Tuning a minibinder against bacterial RecX

The binder covers a patch of the regulatory protein RecX made up of a loop near the start of the chain, the helix that follows, and part of a neighboring helical region. The patch is hydrophobic in the middle, with charged side chains around its edges.

Target sequence: MTAKAAVNPVAAAFRFLAIRSHGISELKAKLKRKGFDDDAVISAVNHLIEIDAVNDERFAFEFAASRLRNKNWGPRKVAAELAARGVSQEIIGRVAGGVTHEREAELVKEALTKWFKKTACSTPLDRKAFAKAVRHLTGRGFGLDVTLDALRRLGDDEAS

Starting binder, 90 residues: MLKALLARMARGDNSPAIQAGLRRIARRLRRKIAALRRENRRVGSPHLADNIDNREALLEVVEDGQIPFPLKGRVLQAIVRYIDRNFGPV

Modelled complex:
Amino acid sequence: MTAKAAVNPVAAAFRFLAIRSHGISELKAKLKRKGFDDDAVISAVNHLIEIDAVNDERFAFEFAASRLRNKNWGPRKVAAELAARGVSQEIIGRVAGGVTHEREAELVKEALTKWFKKTACSTPLDRKAFAKAVRHLTGRGFGLDVTLDALRRLGDDEAS
Amino acid sequence: MLKALLARMARGDNSPAIQAGLRRIARRLRRKIAALRRENRRVGSPHLADNIDNREALLEVVEDGQIPFPLKGRVLQAIVRYIDRNFGPV
């Protein structure tokens, strides 16, 4: 992609969208930084919404899928980051709230496995290491119950 | 023909036939852009300038080999819909 600025906001928006998916708020912000006035930005984005070139629900599902799978984020962190990006609470509820307990349990196990490799911790975890793991996983947006469950199952596997 | 090609791209089809189709579209776009630029030098209007700029954006996306194919197909479909609606068929 050339870095040359477009003469109109719709063409500029397409160039942004070609790089990656965007939410509505982010796209508006980028167009404003290009120097388009507020009325031009609003009009361009409304056209893009009408033709389905930009869509917050599609963006949110794609964002969530990427972060849950590739970044080992829990659904609570996904929800917070979508909110920070201006996605409505209604959409966030469908996207982050749609993560089942079973799915979250799978994700926390993957995150815990990665954390063990990174920290080189041995099992069984002592009290200090257990607390550190809980803080780490909850800080990444995993629920406390699924986190404690995953850590307790780790202890059970060690005993067998 | 164009719409069918773009729909296949949106499904992830990156075969040699699709790539050949993109090269044909790029050649056609270049010819159309050149013609519109000549007209704009004679007549000069914001509508012609916007038409040119949107077709140039389309050409840039068509020729960019770095864009992941499902995204590329989706974006190309959107640009084509916009151009067809506002300026006439691609």

Binder helix 3 lies along target Asn8, Ala11 and Arg15, while helix 4 covers target Phe14, Ala18 and Ile51 and reaches Glu62. All structures and binding effects described here come from computation, not experiment. Each trial mutates the incumbent, the best design so far, and is compared with it.

Trial 1. Ala57Glu replaces a small helix 3 residue nestled against target Ala11 and Arg15, and Asp64Ser alters a loop residue with no steady target contact. Computed binding goes down sharply, and the binder has no reliable placement. Crowding a charged group into the alanine's space is a plausible cause, though the two mutations are not separated.

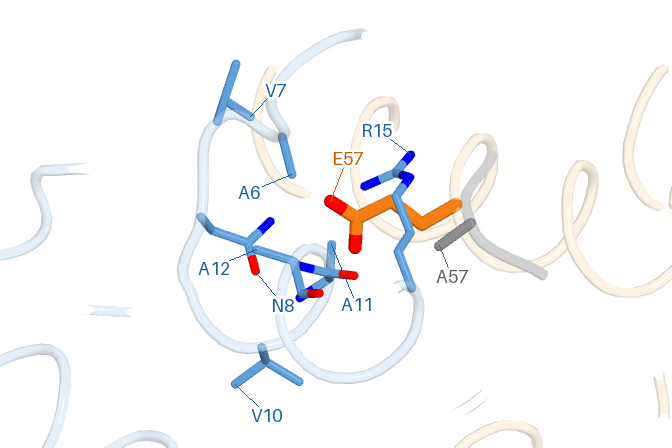
Ala57Glu, overlaid on the incumbent's pose near target Ala11 and Arg15, with the old side chain gray, the new one orange and target residues blue. Here and below, any dashes link polar atoms that lie close in one sampled model; a bond that most other predictions lack is treated as absent in the text.

Trial 2. Asp50Ser and Asp53Asn remove two acids from helix 3. Asp50 rests against target Asn8, while Asp53 hydrogen-bonds to Asn8 and the backbone of Val7 and Asn8, and forms a salt bridge with target Arg15. The pair is predicted to weaken binding greatly, leaving the complex uncertain. Asparagine can hydrogen-bond but cannot form a salt bridge, so lost charge may be responsible.

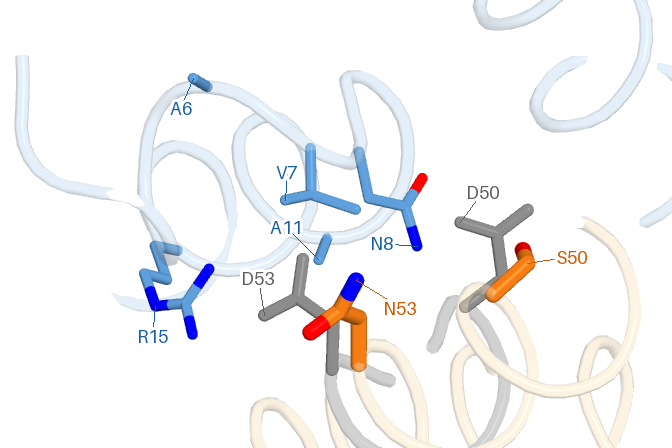
Asp50Ser and Asp53Asn beside target Val7, Asn8 and Arg15.

Trial 3. Glu56Tyr puts an aromatic ring at a helix 3 position that only grazes target Arg15. Computed binding stays about level, and the incumbent is kept. The tyrosine also just brushes Arg15, suggesting that this position is peripheral.

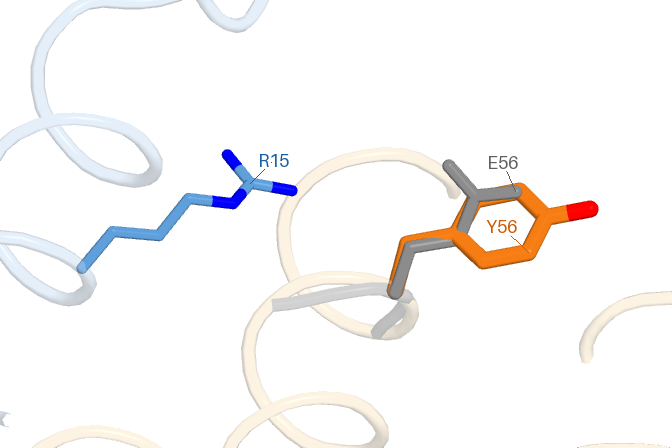
Glu56Tyr near target Arg15.

Trial 4. Arg74Asn changes a helix 4 residue that forms a salt bridge with target Glu62 but also lies against the like-charged target Arg58. The variant is expected to be a much weaker binder, with no dependable docking. The bridge, which short, neutral asparagine cannot make, apparently outweighs any repulsion.

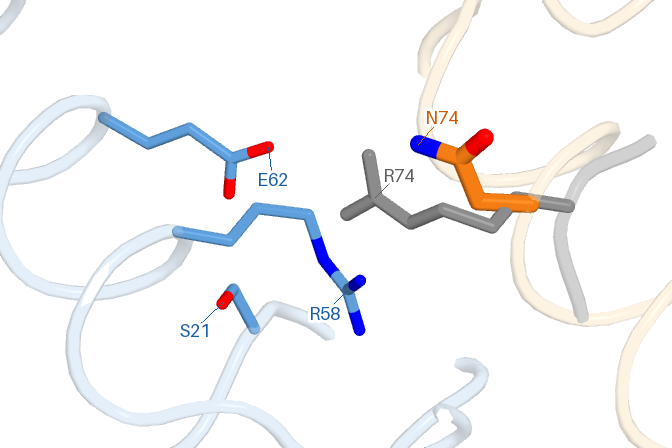
Arg74Asn with target Arg58 and Glu62.

Trial 5. Glu60Arg reverses the charge of a helix 3 residue that forms a salt bridge with target Arg15. This is predicted to destabilize the complex severely, and no clear binding mode emerges. An attraction has probably become a repulsion between arginines.

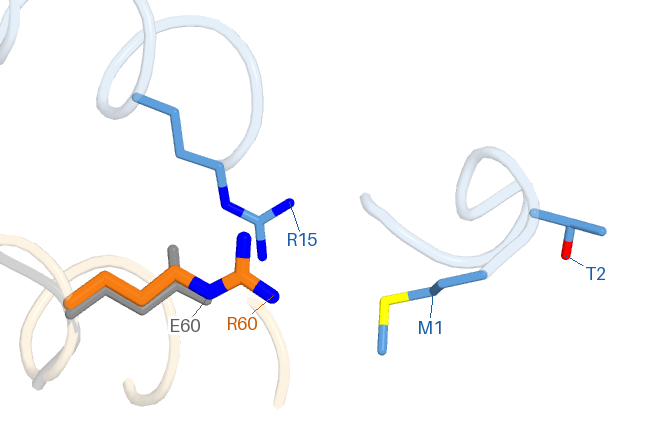
Glu60Arg near target Arg15.

Trial 6. Val75Phe enlarges a helix 4 side chain that sits against target Leu17 and Ala18. Computed binding falls steeply, and the binder's position becomes uncertain. Both side chains are hydrophobic, so the likely problem is that the ring does not fit.

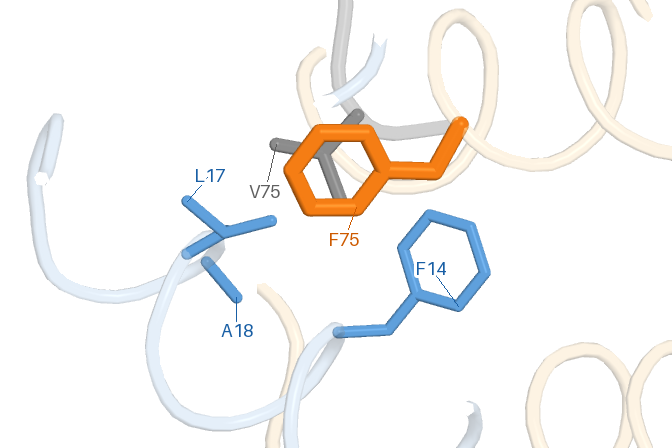
Val75Phe with target Phe14, Leu17 and Ala18.

Trial 7. Ala57Leu adds hydrophobic bulk where the alanine meets target Ala11 and Arg15. It is predicted to diminish binding. Leucine keeps those neighbors and reaches target Phe14, but binder Asp50 slips off target Asn8 and Asp53 loses its hydrogen bond to that residue's backbone. Despite some new contacts from helix 4, the longer side chain seems to unseat helix 3.

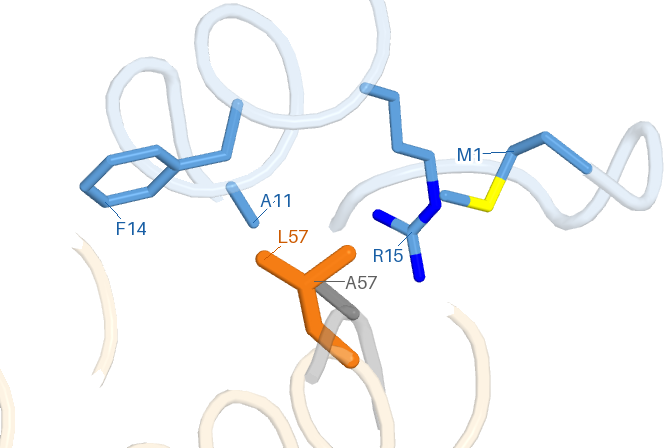
Ala57Leu with target Ala11, Phe14 and Arg15.

Trial 8. Asp50His replaces the acid beside target Asn8, and Ala57Lys replaces the alanine against target Ala11 and Arg15. Together they are predicted to weaken binding drastically, with no trustworthy structure for the complex. A long, positive lysine should suit the neighborhood of Arg15 poorly, but the histidine may contribute too.

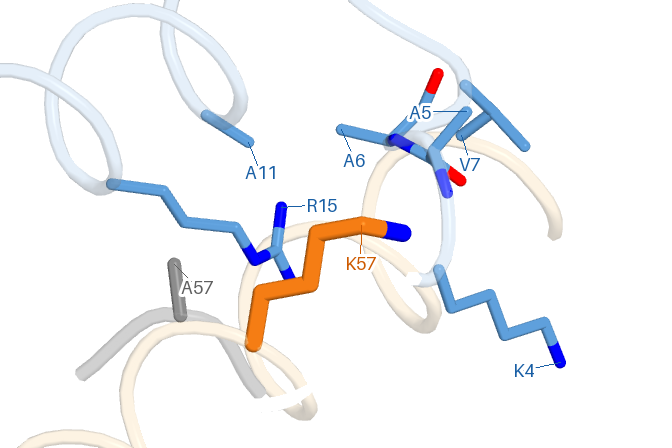
Ala57Lys, overlaid on the incumbent's pose near target Ala11 and Arg15.

Trial 9. Asn54Ser shortens a helix 3 residue that skims target Asn8, Val10, Ala11 and Phe14, while Glu56Leu changes the one grazing target Arg15. Predicted binding is essentially unchanged, so the incumbent stands. Serine merely brushes Ala11, and leucine does the same to Arg15. Neither original side chain appears to contribute much.

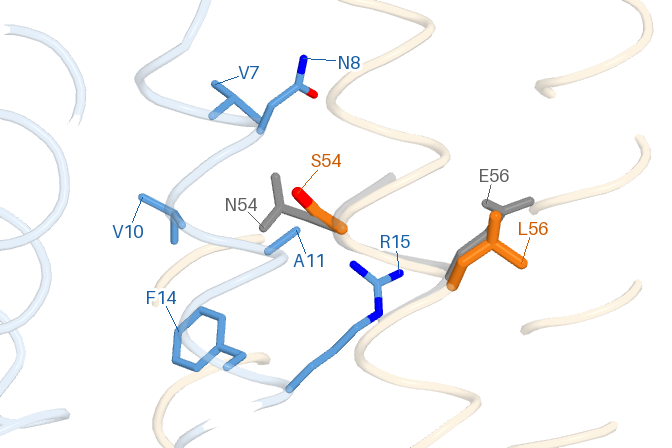
Asn54Ser and Glu56Leu near target Ala11, Phe14 and Arg15.

Trial 10. Gln66Arg adds a positive charge at a binder loop position with no steady target contact. Computed binding goes up, and this variant becomes the incumbent. The arginine makes no steady contact either. Elsewhere, binder Arg81 settles against target Ile51 and Asp53 loses its hydrogen bond to the target Asn8 backbone, but these shifts do not explain the gain.

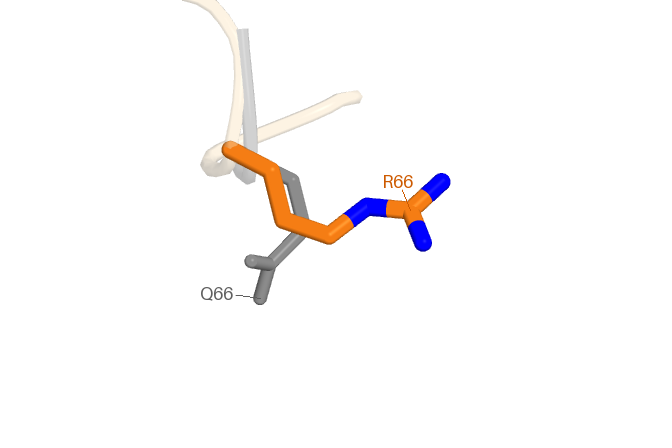
Gln66Arg, with no target residue close enough to draw.

Trial 11. Glu60Trp replaces the salt-bridge partner of target Arg15, and Tyr82Ile removes a helix 4 ring lying against target Val10 and Phe14. The result is expected to be a far weaker binder, and it finds no convincing position. Losing the charge pair, the ring's broad contact or both could account for this.

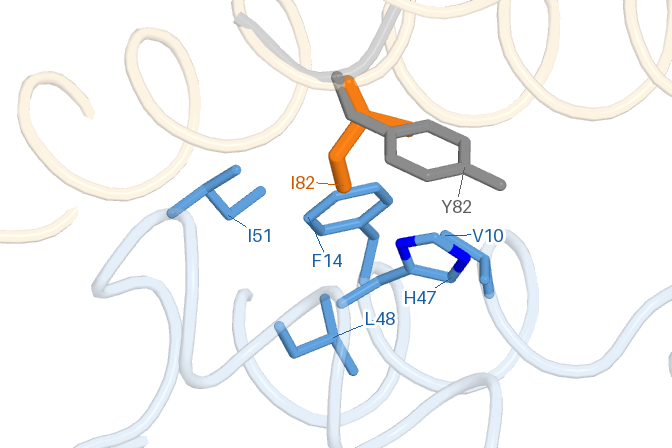
Tyr82Ile, overlaid on the incumbent's pose near target Val10, Phe14 and Ile51.

Trial 12. Asp53Leu replaces an acid that, in this incumbent, rests against target Ala11, and Glu56Thr changes the residue grazing target Arg15. Computed binding drops a long way. Leucine touches target Asn8 and threonine skims Arg15, while binder Ala57 and Glu60 lose close contact with that arginine. Since position 56 has tolerated losing its charge, position 53 is the likelier cause.

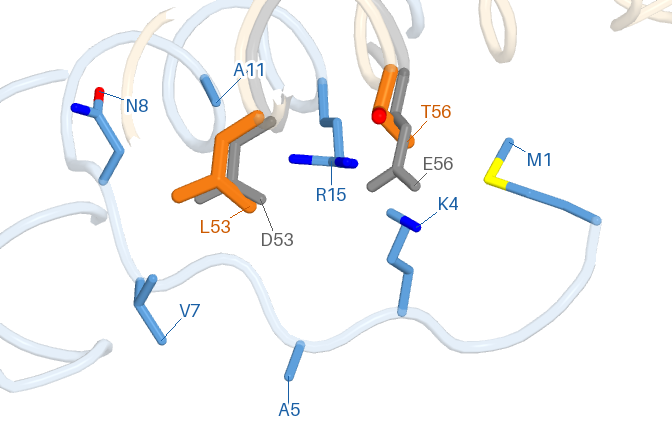
Asp53Leu and Glu56Thr with target Asn8, Ala11 and Arg15.

Trial 13. Val75His changes the valine against target Leu17 and Ala18. Arg81Met changes a helix 4 residue that touches target Ile51 and hydrogen-bonds to its backbone. The combination is predicted to destabilize the complex greatly, leaving its geometry unresolved. Histidine may be too bulky at 75, as phenylalanine seemed to be, and methionine cannot donate arginine's hydrogen bond.

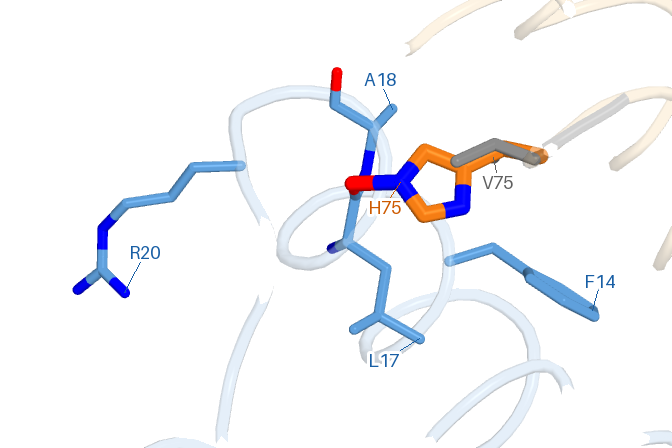
Val75His with target Leu17 and Ala18.

Trial 14. Asp53Gln makes the residue beside target Ala11 longer and neutral, while Ile79Thr puts a smaller, more polar helix 4 side chain against target Phe14. These are predicted to diminish binding markedly. Glutamine hydrogen-bonds to the target Val7 backbone and threonine still touches Phe14, but binder Asp50, Asn54 and Glu60 all lose contacts. Either the missing charge or poorer hydrophobic cover could be to blame.

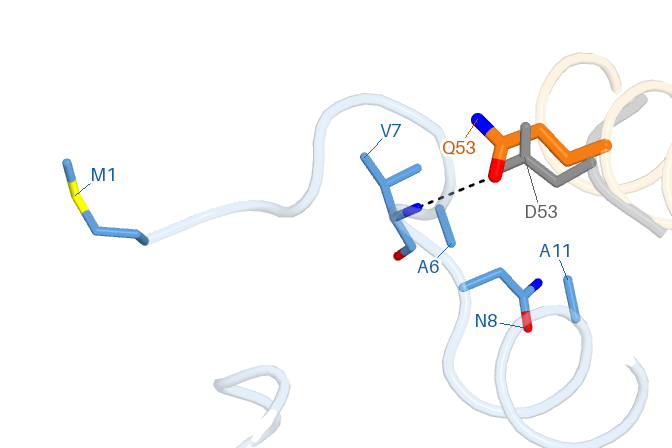
Asp53Gln with target Val7, Asn8 and Ala11.

Trial 15. Asn54Phe enlarges a residue now touching target Ala11, and Glu56Asp shortens the acid at the fringe of target Arg15. Computed binding goes down. The ring spreads across target Asn8, Val10, Ala11 and Phe14, and aspartate still only skims Arg15. However, binder Asp50 loses target Asn8 and Arg81 loses its packing against target Ile51, so the ring may gain contacts at its neighbors' expense.

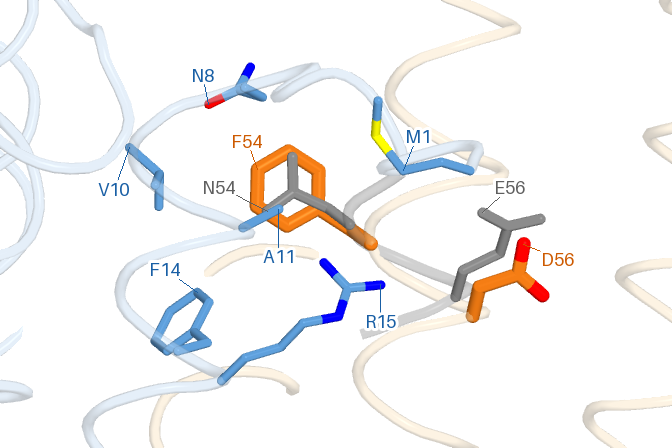
Asn54Phe and Glu56Asp with target Asn8, Val10, Ala11, Phe14 and Arg15.

Trial 16. Asp53Glu lengthens the acid beside target Ala11, and Ala57Val modestly enlarges the residue against target Ala11 and Arg15. The pair is predicted to strengthen binding and is carried forward with Gln66Arg. Glutamate hydrogen-bonds to the side chain and backbone of target Asn8 and forms a salt bridge with Arg15, while valine keeps the alanine's contacts. A few neighboring contacts loosen. Longer reach with the charge retained may help at 53, and valine may fit where leucine was too long, but the credit cannot be divided.

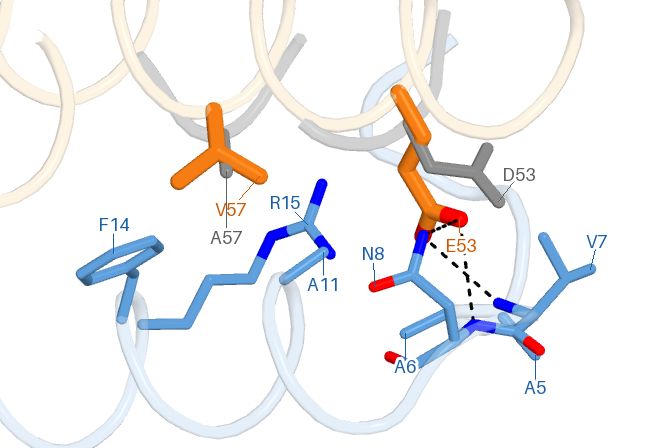
Asp53Glu and Ala57Val with target Asn8, Ala11 and Arg15.

Trial 17. Asn54Leu replaces a polar residue that now only skims target Asn8, Val10, Ala11 and Phe14. Arg81Lys replaces the arginine that hydrogen-bonds to the target Ile51 backbone. Together they are predicted to boost binding, and both are kept. Leucine sits against Asn8, Ala11 and Phe14, and lysine lies against Ile51 without the hydrogen bond. Binder Glu60 also gains a salt bridge with target Lys4, and Ala78 meets Phe14. Leucine may fill space that serine leaves empty and phenylalanine overfills, although neither mutation is tested alone.

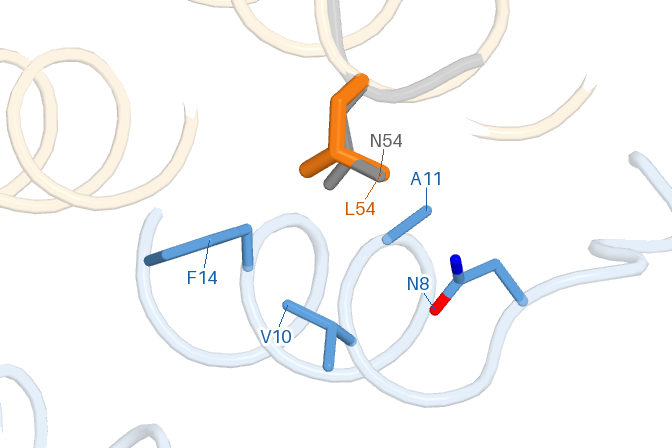
Asn54Leu with target Asn8, Val10, Ala11 and Phe14.

The best design carries Asp53Glu, Asn54Leu, Ala57Val, Gln66Arg and Arg81Lys. It is expected to be a much stronger binder than the starting design, and its interface is modelled with confidence.

Final binder: MLKALLARMARGDNSPAIQAGLRRIARRLRRKIAALRRENRRVGSPHLADNIELREVLLEVVEDGRIPFPLKGRVLQAIVKYIDRNFGPV

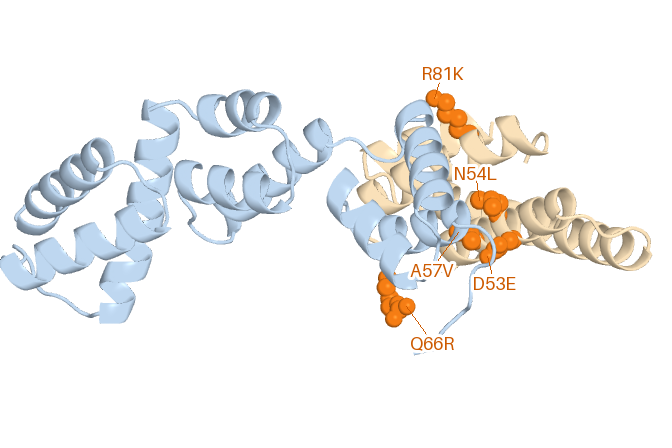
The final complex, with the target pale blue, the binder pale orange and the side chains that differ from the start as orange spheres.

Against RecX, the predictions favor a hydrophobic center flanked by matched charges. On binder helix 3, they favor acids at 53 and 60 to pair with target Arg15, with Glu53 also hydrogen-bonding to the target's loop and Glu60 reaching Lys4. Asp50, changed only alongside other residues, hydrogen-bonds to target Asn8. Leucine at 54 and valine at 57 cover the area around target Ala11.

On helix 4, they favor arginine at 74 for target Glu62 and a compact hydrophobic residue at 75 against target Ala18. Binder Ala78, Ile79 and Tyr82 cover target Phe14, and Lys81 and Tyr82 meet target Ile51. Away from the main contacts, position 56 tolerates tyrosine or leucine, and arginine at 66 is favored for no evident structural reason.

The predictions disfavor removing or reversing the salt-bridging charges, placing rings at 54 or 75, and putting long or charged side chains at 57, though several of these lessons rest on paired mutations. A side chain that touches more of this target can still lower predicted binding, probably by displacing its neighbors.